The target is peptide-methionine (R)-S-oxide reductase, from Opisthokonta.

Target sequence: MSYPDQRTADEWRAVLSKEQFRILREKGTEAPYSGKYDKFFSDSGVYTCAGCNAPLYKASHKFKSGCGWPAYFDSIPGAVTRHEDNSLGMARTEIVCSNCGGHLGHVFKGEGYPTPTDERHCVNSVSLNFSPEDKPVQEEKKDNAPETT

Starting binder sequence: NPYDEILKVVKEAEKELKKIIKEFKKIFKKYGMPPKEQYDINMQLLYIKSELSKLRHEVEELKNQ

Backbone model:
């Protein structure tokens, strides 16, 4: 799959922490209940990709799931891409940043949470940063592709 | 050397974890478990797998010092 941000593994290692690289680029999973955004809630702002800074989730998308990872019932339109993941012998839907392909986590459906979508994006805090800006940054061709060649 | 022996044990644990995950899938299907319960268990399994991989990489780094 081709993403707008096509940095190589070595280029990512140069700008990501070891833990960020493990999770964003190697599809790691942070410990449950450990992430800075697990119990963090804000009335406003935007969660962005920790790798490429693309806006991913509004603060209003976040909800309390009790499952040990940040939970979002929706994303900014076009911000996340879904892949079927059968690697553990079970059907799962991986979600990645649409701009850089960075691993975010998984999306689950049909759990019965009192949310508008009946979906839960279960996301690693390490994959995210938080901007207190009230408006998501719209993708401009240059702003969200820092390593365009 | 001790790191090669430790790596062998960790890689065997990763292999056994894959078997365990496949067995859990069979159990989930056999009893028709609700999706939320399956997802919660699967997230714990993903975390365990991630930790074993992290351990393997840490030992590999120690070996190469």
């Amino acid at each position: 799959m081709s993403y707008p941000d096509q940095r190589t593994a070595d280029e990512w290692r140069a700008v990501l922490s070891k833990e960020q690289f493990r999770i964003l680029r190697e599809k790691g999973t942070e410990a449950p209940y450990s992430g800075k955004y697990d119990k963090f809630f804000s009335d406003s702002g935007v969660y962005t990709c920790a790798g490429c800074n693309a806006p991913l989730y509004k603060a209003s998308h976040k909800f309390k799931s009790g499952c040990g990872w940040p939970a979002y019932f929706d994303s900014i339109p076009g911000a996340v891409t879904r892949h079927e993941d059968n690697s553990l012998g079970m059907a799962r839907t991986e979600i990645v940043c649409s701009n850089c392909g960075g691993h975010l986590g998984h999306v689950f459906k049909g759990e019965g949470y009192p949310t508008p979508t009946d979906e839960r994006h279960c996301v690693n805090s390490v994959s995210l940063n938080f901007s207190p800006e009230d408006k998501p940054v719209q993708e401009e061709k240059k702003d969200n592709a820092p390593e365009t060649t | 050397n001790p790191y090669d022996e430790i790596l062998k044990v960790v890689k065997e644990a990763e292999k056994e974890l894959k078997k365990i995950i496949k067995e859990f899938k069979k159990i989930f299907k056999k009893y028709g478990m609700p999706p939320k319960e399956q997802y919660d268990i699967n997230m714990q399994l993903l975390y365990i797998k991630s930790e074993l991989s992290k351990l393997r990489h840490e030992v590999e780094e120690l070996k190469n010092q």

Every verdict on binding here rests on a predicted structure, so structures and outcomes alike are computed, not measured.

## Candidate 1: position 43

We begin on the binder's second helix, with tyrosine in place of Met43. The methionine rests against the target's Trp69, Phe108 and Cys122.

The prediction for this change is impaired binding, so the starting sequence remains our working design. The variant cannot be placed reliably on the target. Perhaps a flexible methionine fits this hydrophobic patch where a rigid, polar-tipped ring cannot.

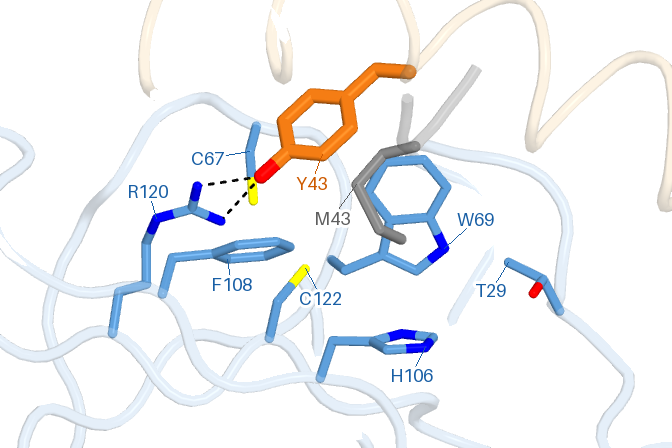
Tyrosine (orange) in place of the binder's Met43 (gray), with target residues in blue, including Trp69, Phe108 and Cys122. Throughout, dashed lines are the polar contacts of just the one model drawn; the text counts only contacts that most of the models share.

## Candidate 2: positions 39 and 50

Now take aspartate in place of Tyr39 and arginine in place of Ser50, on the same helix. The tyrosine lies against the target's Phe108 and Glu111 and hydrogen-bonds to its Lys109 backbone. The serine meets the target's Gly28 and Thr29, hydrogen-bonding to the Thr29 backbone and to Arg22.

For this variant, predicted affinity declines, and we keep neither change. No dependable arrangement emerges. Arginine may be too large for the serine's spot, but the aspartate could also be responsible.

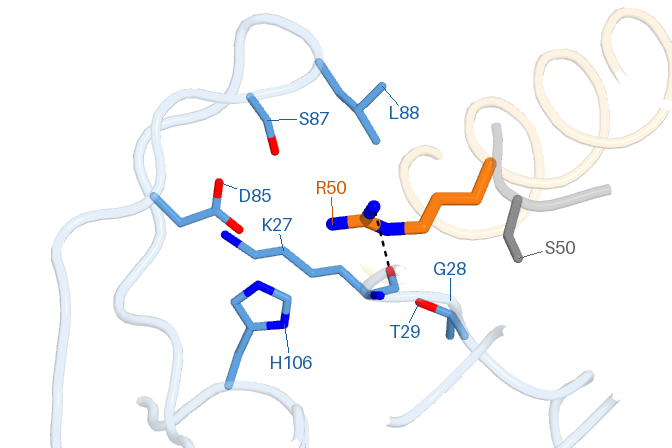
Arginine in place of the binder's Ser50, with target Lys27, Gly28 and Thr29.

## Candidate 3: position 25

Over on the first helix, we have glutamine in place of Lys25. The lysine touches Gly89 and Met90 in a target loop and hydrogen-bonds to that glycine's backbone.

Here the computed binding is far stronger than the working design's, and Gln25 carries forward. Glutamine keeps both neighbors without the hydrogen bond. The binder's Lys18 and Lys22 now reach target Leu88, while its Leu46 shifts from Leu88 to Met90. A shorter, neutral side chain may let this loop settle more comfortably against the helices.

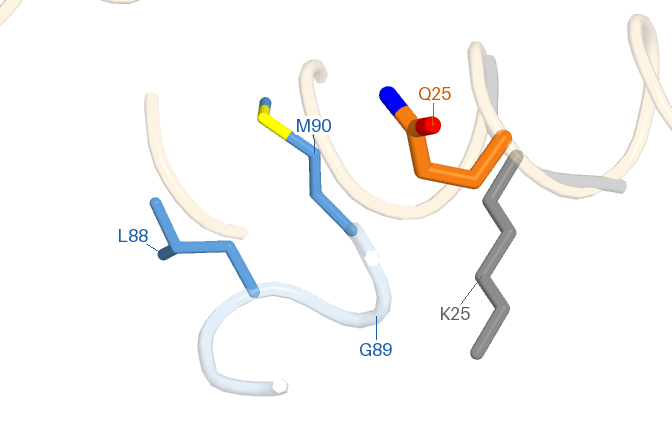
Glutamine in place of the binder's Lys25, with target Leu88, Gly89 and Met90.

## Candidate 4: valine at 39

Consider valine in place of Tyr39, the residue that spans the target's Phe108, Lys109 and Glu111.

Predicted affinity sinks far below that of the working design, so tyrosine stays. Valine reaches only Phe108. Nearby, binder Lys36 loses its hydrogen bond to target Tyr113, and binder Met43 parts from target Cys122. A short, branched side chain with no polar group seems poorly equipped to hold this edge of the interface.

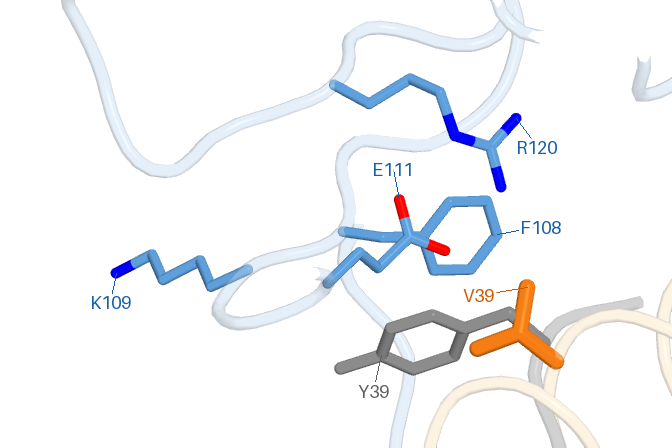
Valine in place of the binder's Tyr39, with target Phe108, Lys109 and Glu111.

## Candidate 5: methionine at 39

What about methionine in place of Tyr39? This exchanges the ring beside the target's Phe108 and Glu111 for a long, flexible chain.

This binder is expected to stick far worse than the working design, and we set it aside. Methionine still touches both residues, but the hydrogen bond to the target's Lys109 backbone is gone. That suggests hydrophobic contact is not enough here, and a polar link to the loop matters.

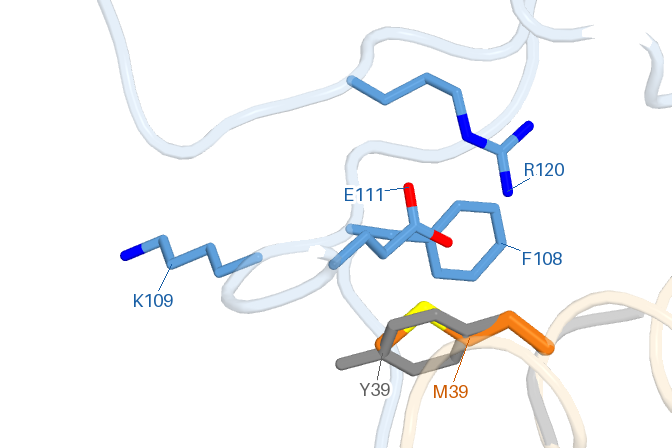
Methionine in place of the binder's Tyr39, with target Phe108, Lys109 and Glu111.

## Candidate 6: position 42

Next is isoleucine in place of Asn42, a second-helix residue that leans on the target's Met90.

The modelled grip is looser than before, so we keep asparagine. Isoleucine still meets Met90, as binder Ile21 now does, but binder Leu46 loses it, and binder Gln25 loses target Gly89. A greasier partner for methionine sounds attractive, yet it may disturb how the whole loop sits.

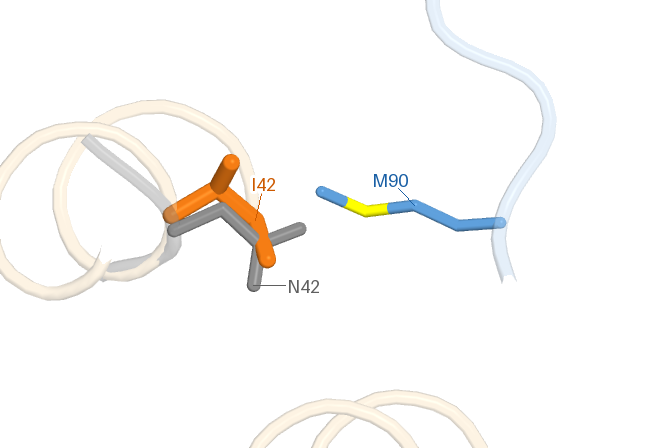
Isoleucine in place of the binder's Asn42, with target Met90.

## Candidate 7: positions 46 and 51

Further along that helix come phenylalanine in place of Leu46 and phenylalanine in place of Glu51. The leucine nestles against the target's Met90 and Arg92, and the glutamate forms a salt bridge with target Arg22.

The calculation returns severely impaired binding, and both changes are dropped. Without a trustworthy bound structure, we can only suspect crowding at 46, the loss of the charge pair at 51, or both.

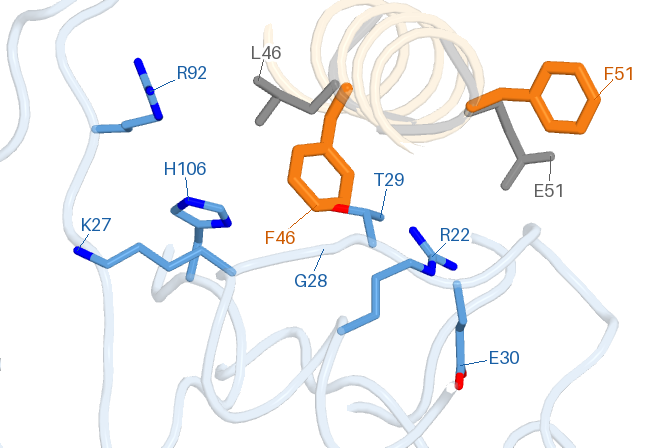
Phenylalanines in place of the binder's Leu46 and Glu51, overlaid on the earlier design's pose, with target Arg22, Thr29 and Arg92.

## Candidate 8: positions 47 and 50

Here we have tryptophan in place of Tyr47 and methionine in place of Ser50. The tyrosine covers the target loop at Glu30, Ala31 and Pro32, while the serine hydrogen-bonds to target Arg22 and Thr29.

For this pair, computed affinity falls steeply, and the working design stands. Where the variant sits is uncertain. Both side chains grow, and methionine has no hydroxyl, so a close, partly polar fit is plausibly spoiled.

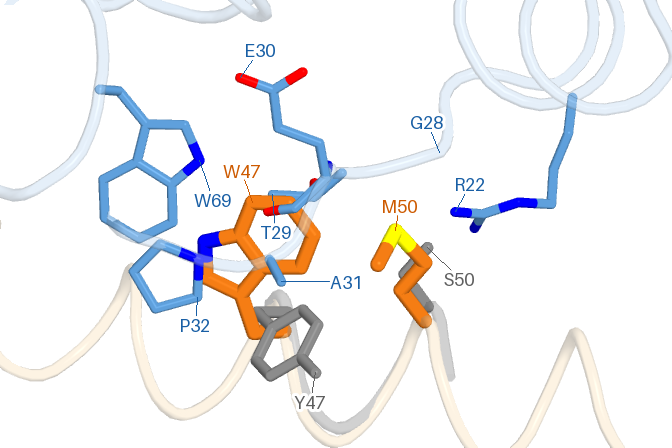
Tryptophan and methionine in place of the binder's Tyr47 and Ser50, overlaid on the earlier design's pose, with target Arg22, Thr29 and Pro32.

## Candidate 9: positions 21 and 51

This candidate has arginine in place of Ile21 and tyrosine in place of Glu51. The isoleucine, on the first helix, touches target Leu88, and the glutamate pairs with target Arg22.

Its predicted binding is much weaker than the working design's, so neither change stays. The contacts cannot be read with confidence. Putting a charge beside a leucine could be costly, and so could giving up the salt bridge.

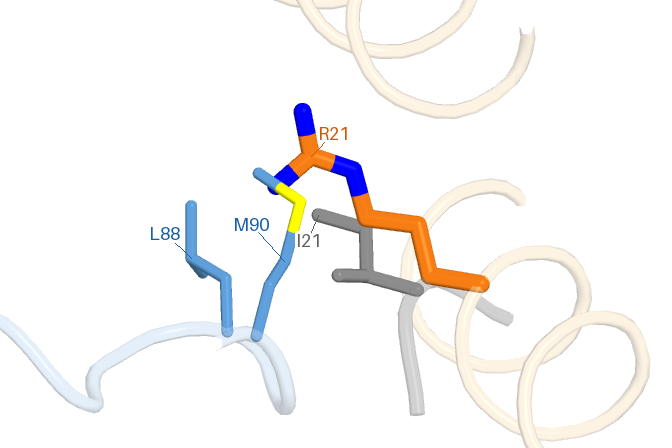
Arginine in place of the binder's Ile21, with target Leu88 and Met90.

## Candidate 10: positions 21 and 47

Now try glutamate in place of Ile21, which meets target Leu88, and leucine in place of Tyr47, which lies along target Glu30 to Pro32.

Expected affinity drops far below the working design's, and we discard the pair. The prediction settles on no clear placement. Leucine may cover the loop less well than a flat ring, and glutamate may suit a hydrophobic neighbor poorly, but we cannot separate the two.

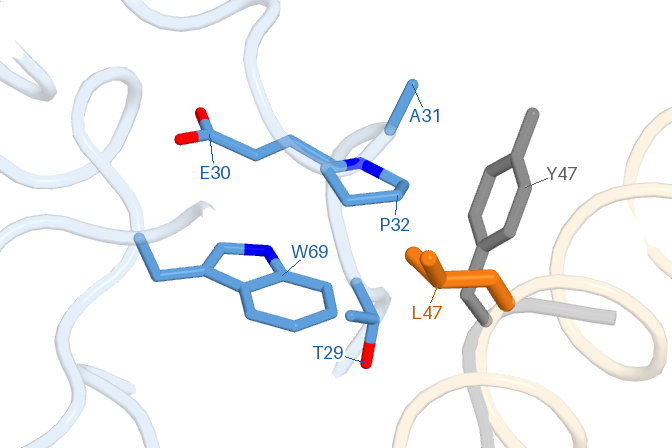
Leucine in place of the binder's Tyr47, overlaid on the earlier design's pose, with target Glu30, Ala31 and Pro32.

## Candidate 11: position 35

At the start of the second helix, we have asparagine in place of Pro35, which only grazes the target's Lys109.

The binder bearing it is predicted to stick about as well as the working design, which keeps its proline. Asparagine merely brushes the same lysine, so there is probably little to gain or lose in this exchange.

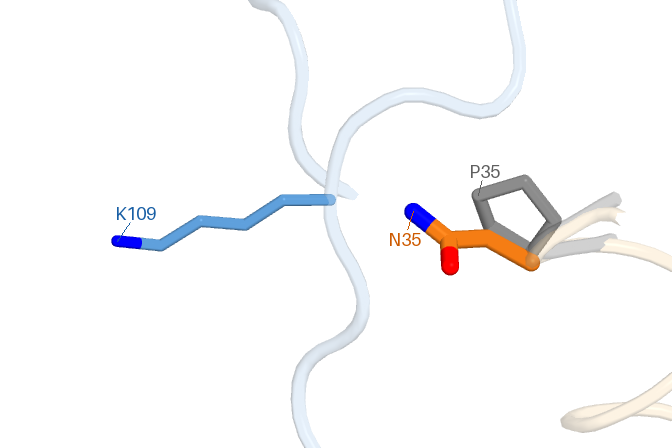
Asparagine in place of the binder's Pro35, with target Lys109.

## Candidate 12: positions 42 and 46

Take phenylalanine in place of Asn42 and aspartate in place of Leu46. Both original residues touch the target's Met90, and the leucine also touches its Arg92.

The computed grip is looser than before, so we move on without them. Phenylalanine keeps Met90, and aspartate gains a salt bridge to target Arg92, a hydrogen bond to Thr29 and contact with Leu88. However, binder Lys18 and Lys22 let go of Leu88, and binder Gln25 leaves target Gly89. New polar bonds may not repay the cost of stripping water from a charge and loosening the first helix's hold.

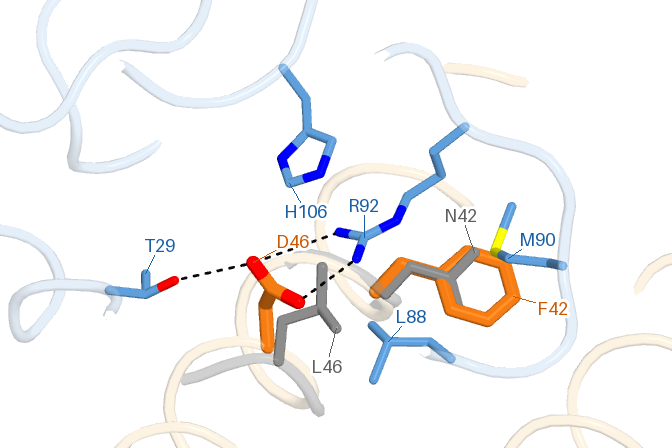
Phenylalanine and aspartate in place of the binder's Asn42 and Leu46, with target Thr29, Leu88, Met90 and Arg92.

## Candidate 13: positions 39 and 47

Next come glutamine in place of Tyr39 and glutamate in place of Tyr47. The first ring sits by the target's Phe108 and Glu111, the second along its Glu30 to Pro32.

Modelling points to greatly impaired binding, and both tyrosines remain. There is no reliable complex to inspect. Removing both rings sacrifices considerable surface, and the new glutamate may be repelled by target Glu30.

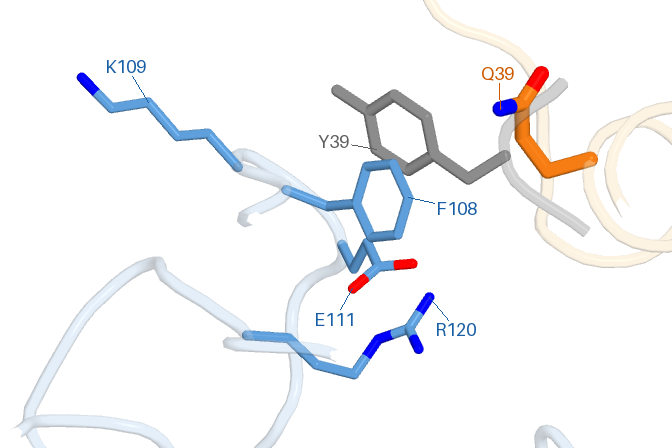
Glutamine in place of the binder's Tyr39, overlaid on the earlier design's pose, with target Phe108, Lys109 and Glu111.

## Candidate 14: positions 18 and 39

Now we have alanine in place of the binder's Lys18 and asparagine in place of Tyr39. The lysine rests on target Leu88. The tyrosine touches target Phe108 and Glu111 and bonds to the Lys109 backbone.

For this variant, predicted affinity improves, and both changes enter the working design. Alanine hardly reaches Leu88. Asparagine keeps Phe108 and hydrogen-bonds to Glu111, while binder Lys36 now lies against target Glu111 and Tyr113, giving up its hydrogen bond to the latter. Asparagine may supply the polar link that valine and methionine lack, though this pair alone cannot assign the credit.

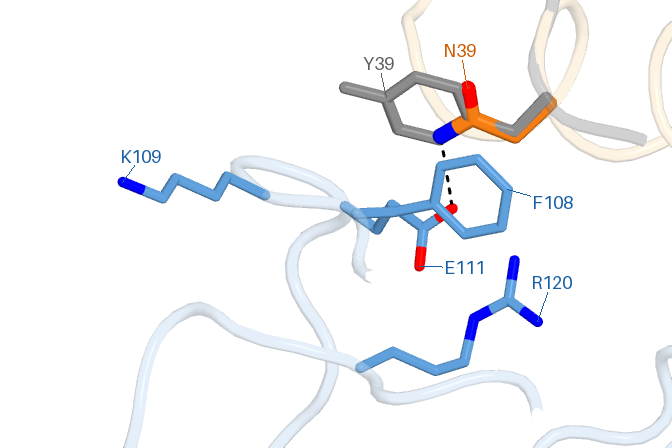
Asparagine in place of the binder's Tyr39, with target Phe108, Lys109 and Glu111.

## Candidate 15: positions 18 and 21

On the first helix, consider lysine in place of Ala18 and glycine in place of Ile21. The alanine skims target Leu88, and the isoleucine sits against it.

Modelled binding is on par with the working design's, and we adopt neither change. Lysine regains Leu88, while glycine scarcely touches the loop. Binder Lys22 moves to target Gly89 and binder Leu46 to Leu88, so the neighbors may compensate by rearranging.

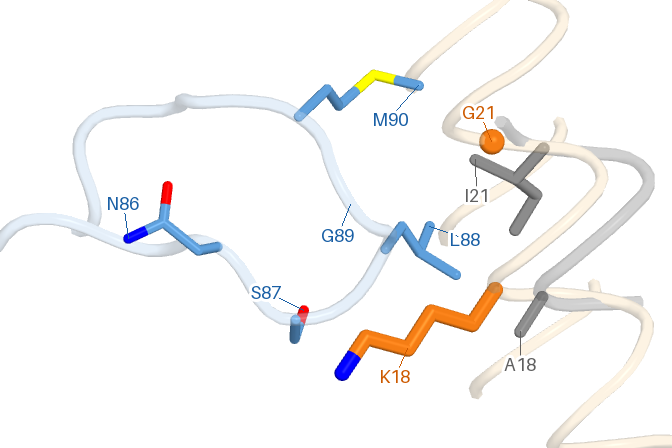
Lysine and glycine in place of the binder's Ala18 and Ile21, with target Leu88, Gly89 and Met90.

## Candidate 16: position 21

Here is glycine in place of Ile21 by itself, again removing a side chain that meets target Leu88.

Computed affinity stays roughly level, and isoleucine remains. Glycine makes little contact, but binder Leu17 now reaches Leu88, perhaps filling in. Notice that this candidate and the previous one differ only at 18 and fare alike. That points to Asn39 as the likelier source of the earlier gain.

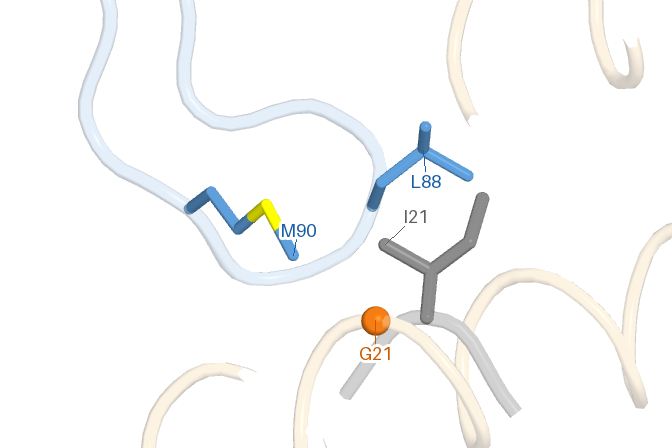
Glycine in place of the binder's Ile21, with target Leu88 and Met90.

## Candidate 17: positions 44 and 49

Back on the second helix, we have leucine in place of Gln44 and arginine in place of Lys49. The glutamine just brushes the target's Pro32 and Trp69, and the lysine lies on its Leu88.

This binder is predicted to stick better than the working design, and both changes carry forward. Leucine now presses against Pro32. Arginine keeps Leu88, although it approaches the positive charge of target Arg92. Added hydrophobic contact is a plausible explanation, but the changes come together.

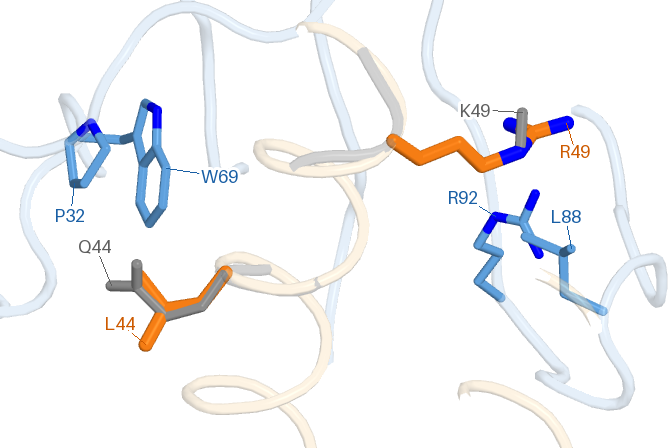
Leucine and arginine in place of the binder's Gln44 and Lys49, with target Pro32, Trp69, Leu88 and Arg92.

## Candidate 18: positions 35 and 44

Now take tyrosine in place of Pro35 and valine in place of Leu44. In the current working design, the proline touches target Gly110 and the leucine touches target Pro32.

The predicted grip loosens, so both changes are left behind. Tyrosine only skims the target's Lys109 and Glu111, and valine loses Pro32, merely grazing target Trp69. Valine may be too short, though losing the proline's contact could matter too.

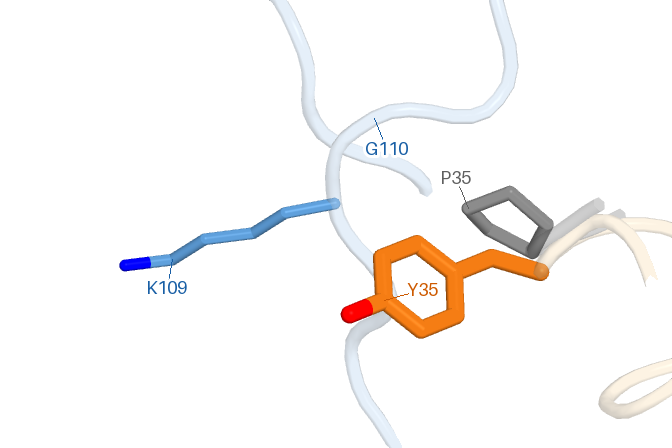
Tyrosine in place of the binder's Pro35, with target Lys109 and Gly110.

## Candidate 19: positions 34 and 49

Consider lysine in place of Pro34 and lysine in place of Arg49. The proline, in the binder's connecting loop, has no lasting contact with the target. The arginine lies on target Leu88, near Arg92.

The prediction is essentially unaltered binding, and the working design stands. Lys34 finds no steady partner, and Lys49 keeps Leu88 without the close approach to Arg92. Either long, basic residue seems acceptable at 49, which suggests that Leu44 contributes more to the gain in candidate 17.

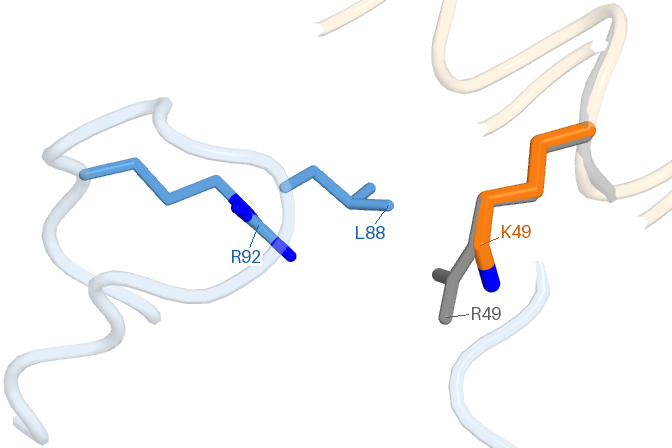
Lysine in place of the binder's Arg49, with target Leu88 and Arg92.

## The design and the target's preferences

The best design of the series is candidate 17, predicted to bind far better than the start. It carries alanine in place of Lys18, glutamine in place of Lys25, asparagine in place of Tyr39, leucine in place of Gln44 and arginine in place of Lys49.

Its sequence is: NPYDEILKVVKEAEKELAKIIKEFQKIFKKYGMPPKEQNDINMLLLYIRSELSKLRHEVEELKNQ

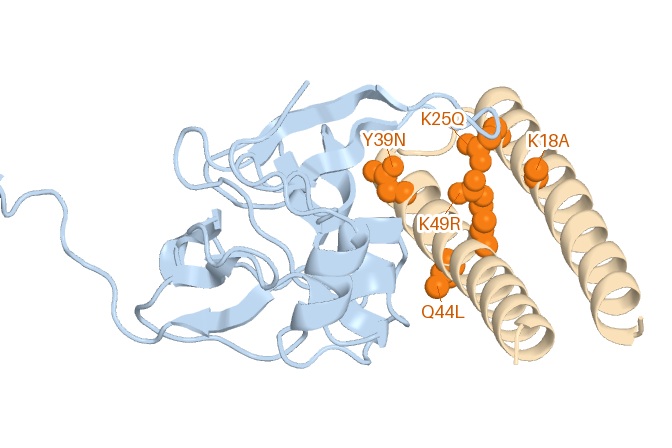
The whole final complex, with the target pale blue, the binder pale orange and side chains that differ from the start as orange spheres.

So what does this target want? The predictions favor an interface carried mainly by the binder's second helix. They favor flexible methionine at 43, against the target's Trp69, Phe108 and Cys122, and probably leucine at 44, long enough to reach target Pro32. At 39, they favor a residue that both touches target Phe108 and hydrogen-bonds to the adjoining loop, with asparagine apparently ahead of tyrosine.

Facing the target's Leu88 to Met90 loop, neutral glutamine at 25 gives the clearest predicted gain from a single change, and asparagine is preferred to isoleucine at 42. The binder's hydrophobic Leu46, aromatic Tyr47, small polar Ser50 and acidic Glu51 also look worth keeping, although that evidence comes entirely from paired changes. Positions 18, 34 and 49 appear more forgiving, and 21 tolerates glycine.

The predictions argue against tyrosine at 43 and purely hydrophobic replacements at 39 or 42. More tentatively, they argue against a charge at 21, a charge or ring at 46, bulk at 50, and giving up the salt bridge between binder Glu51 and target Arg22.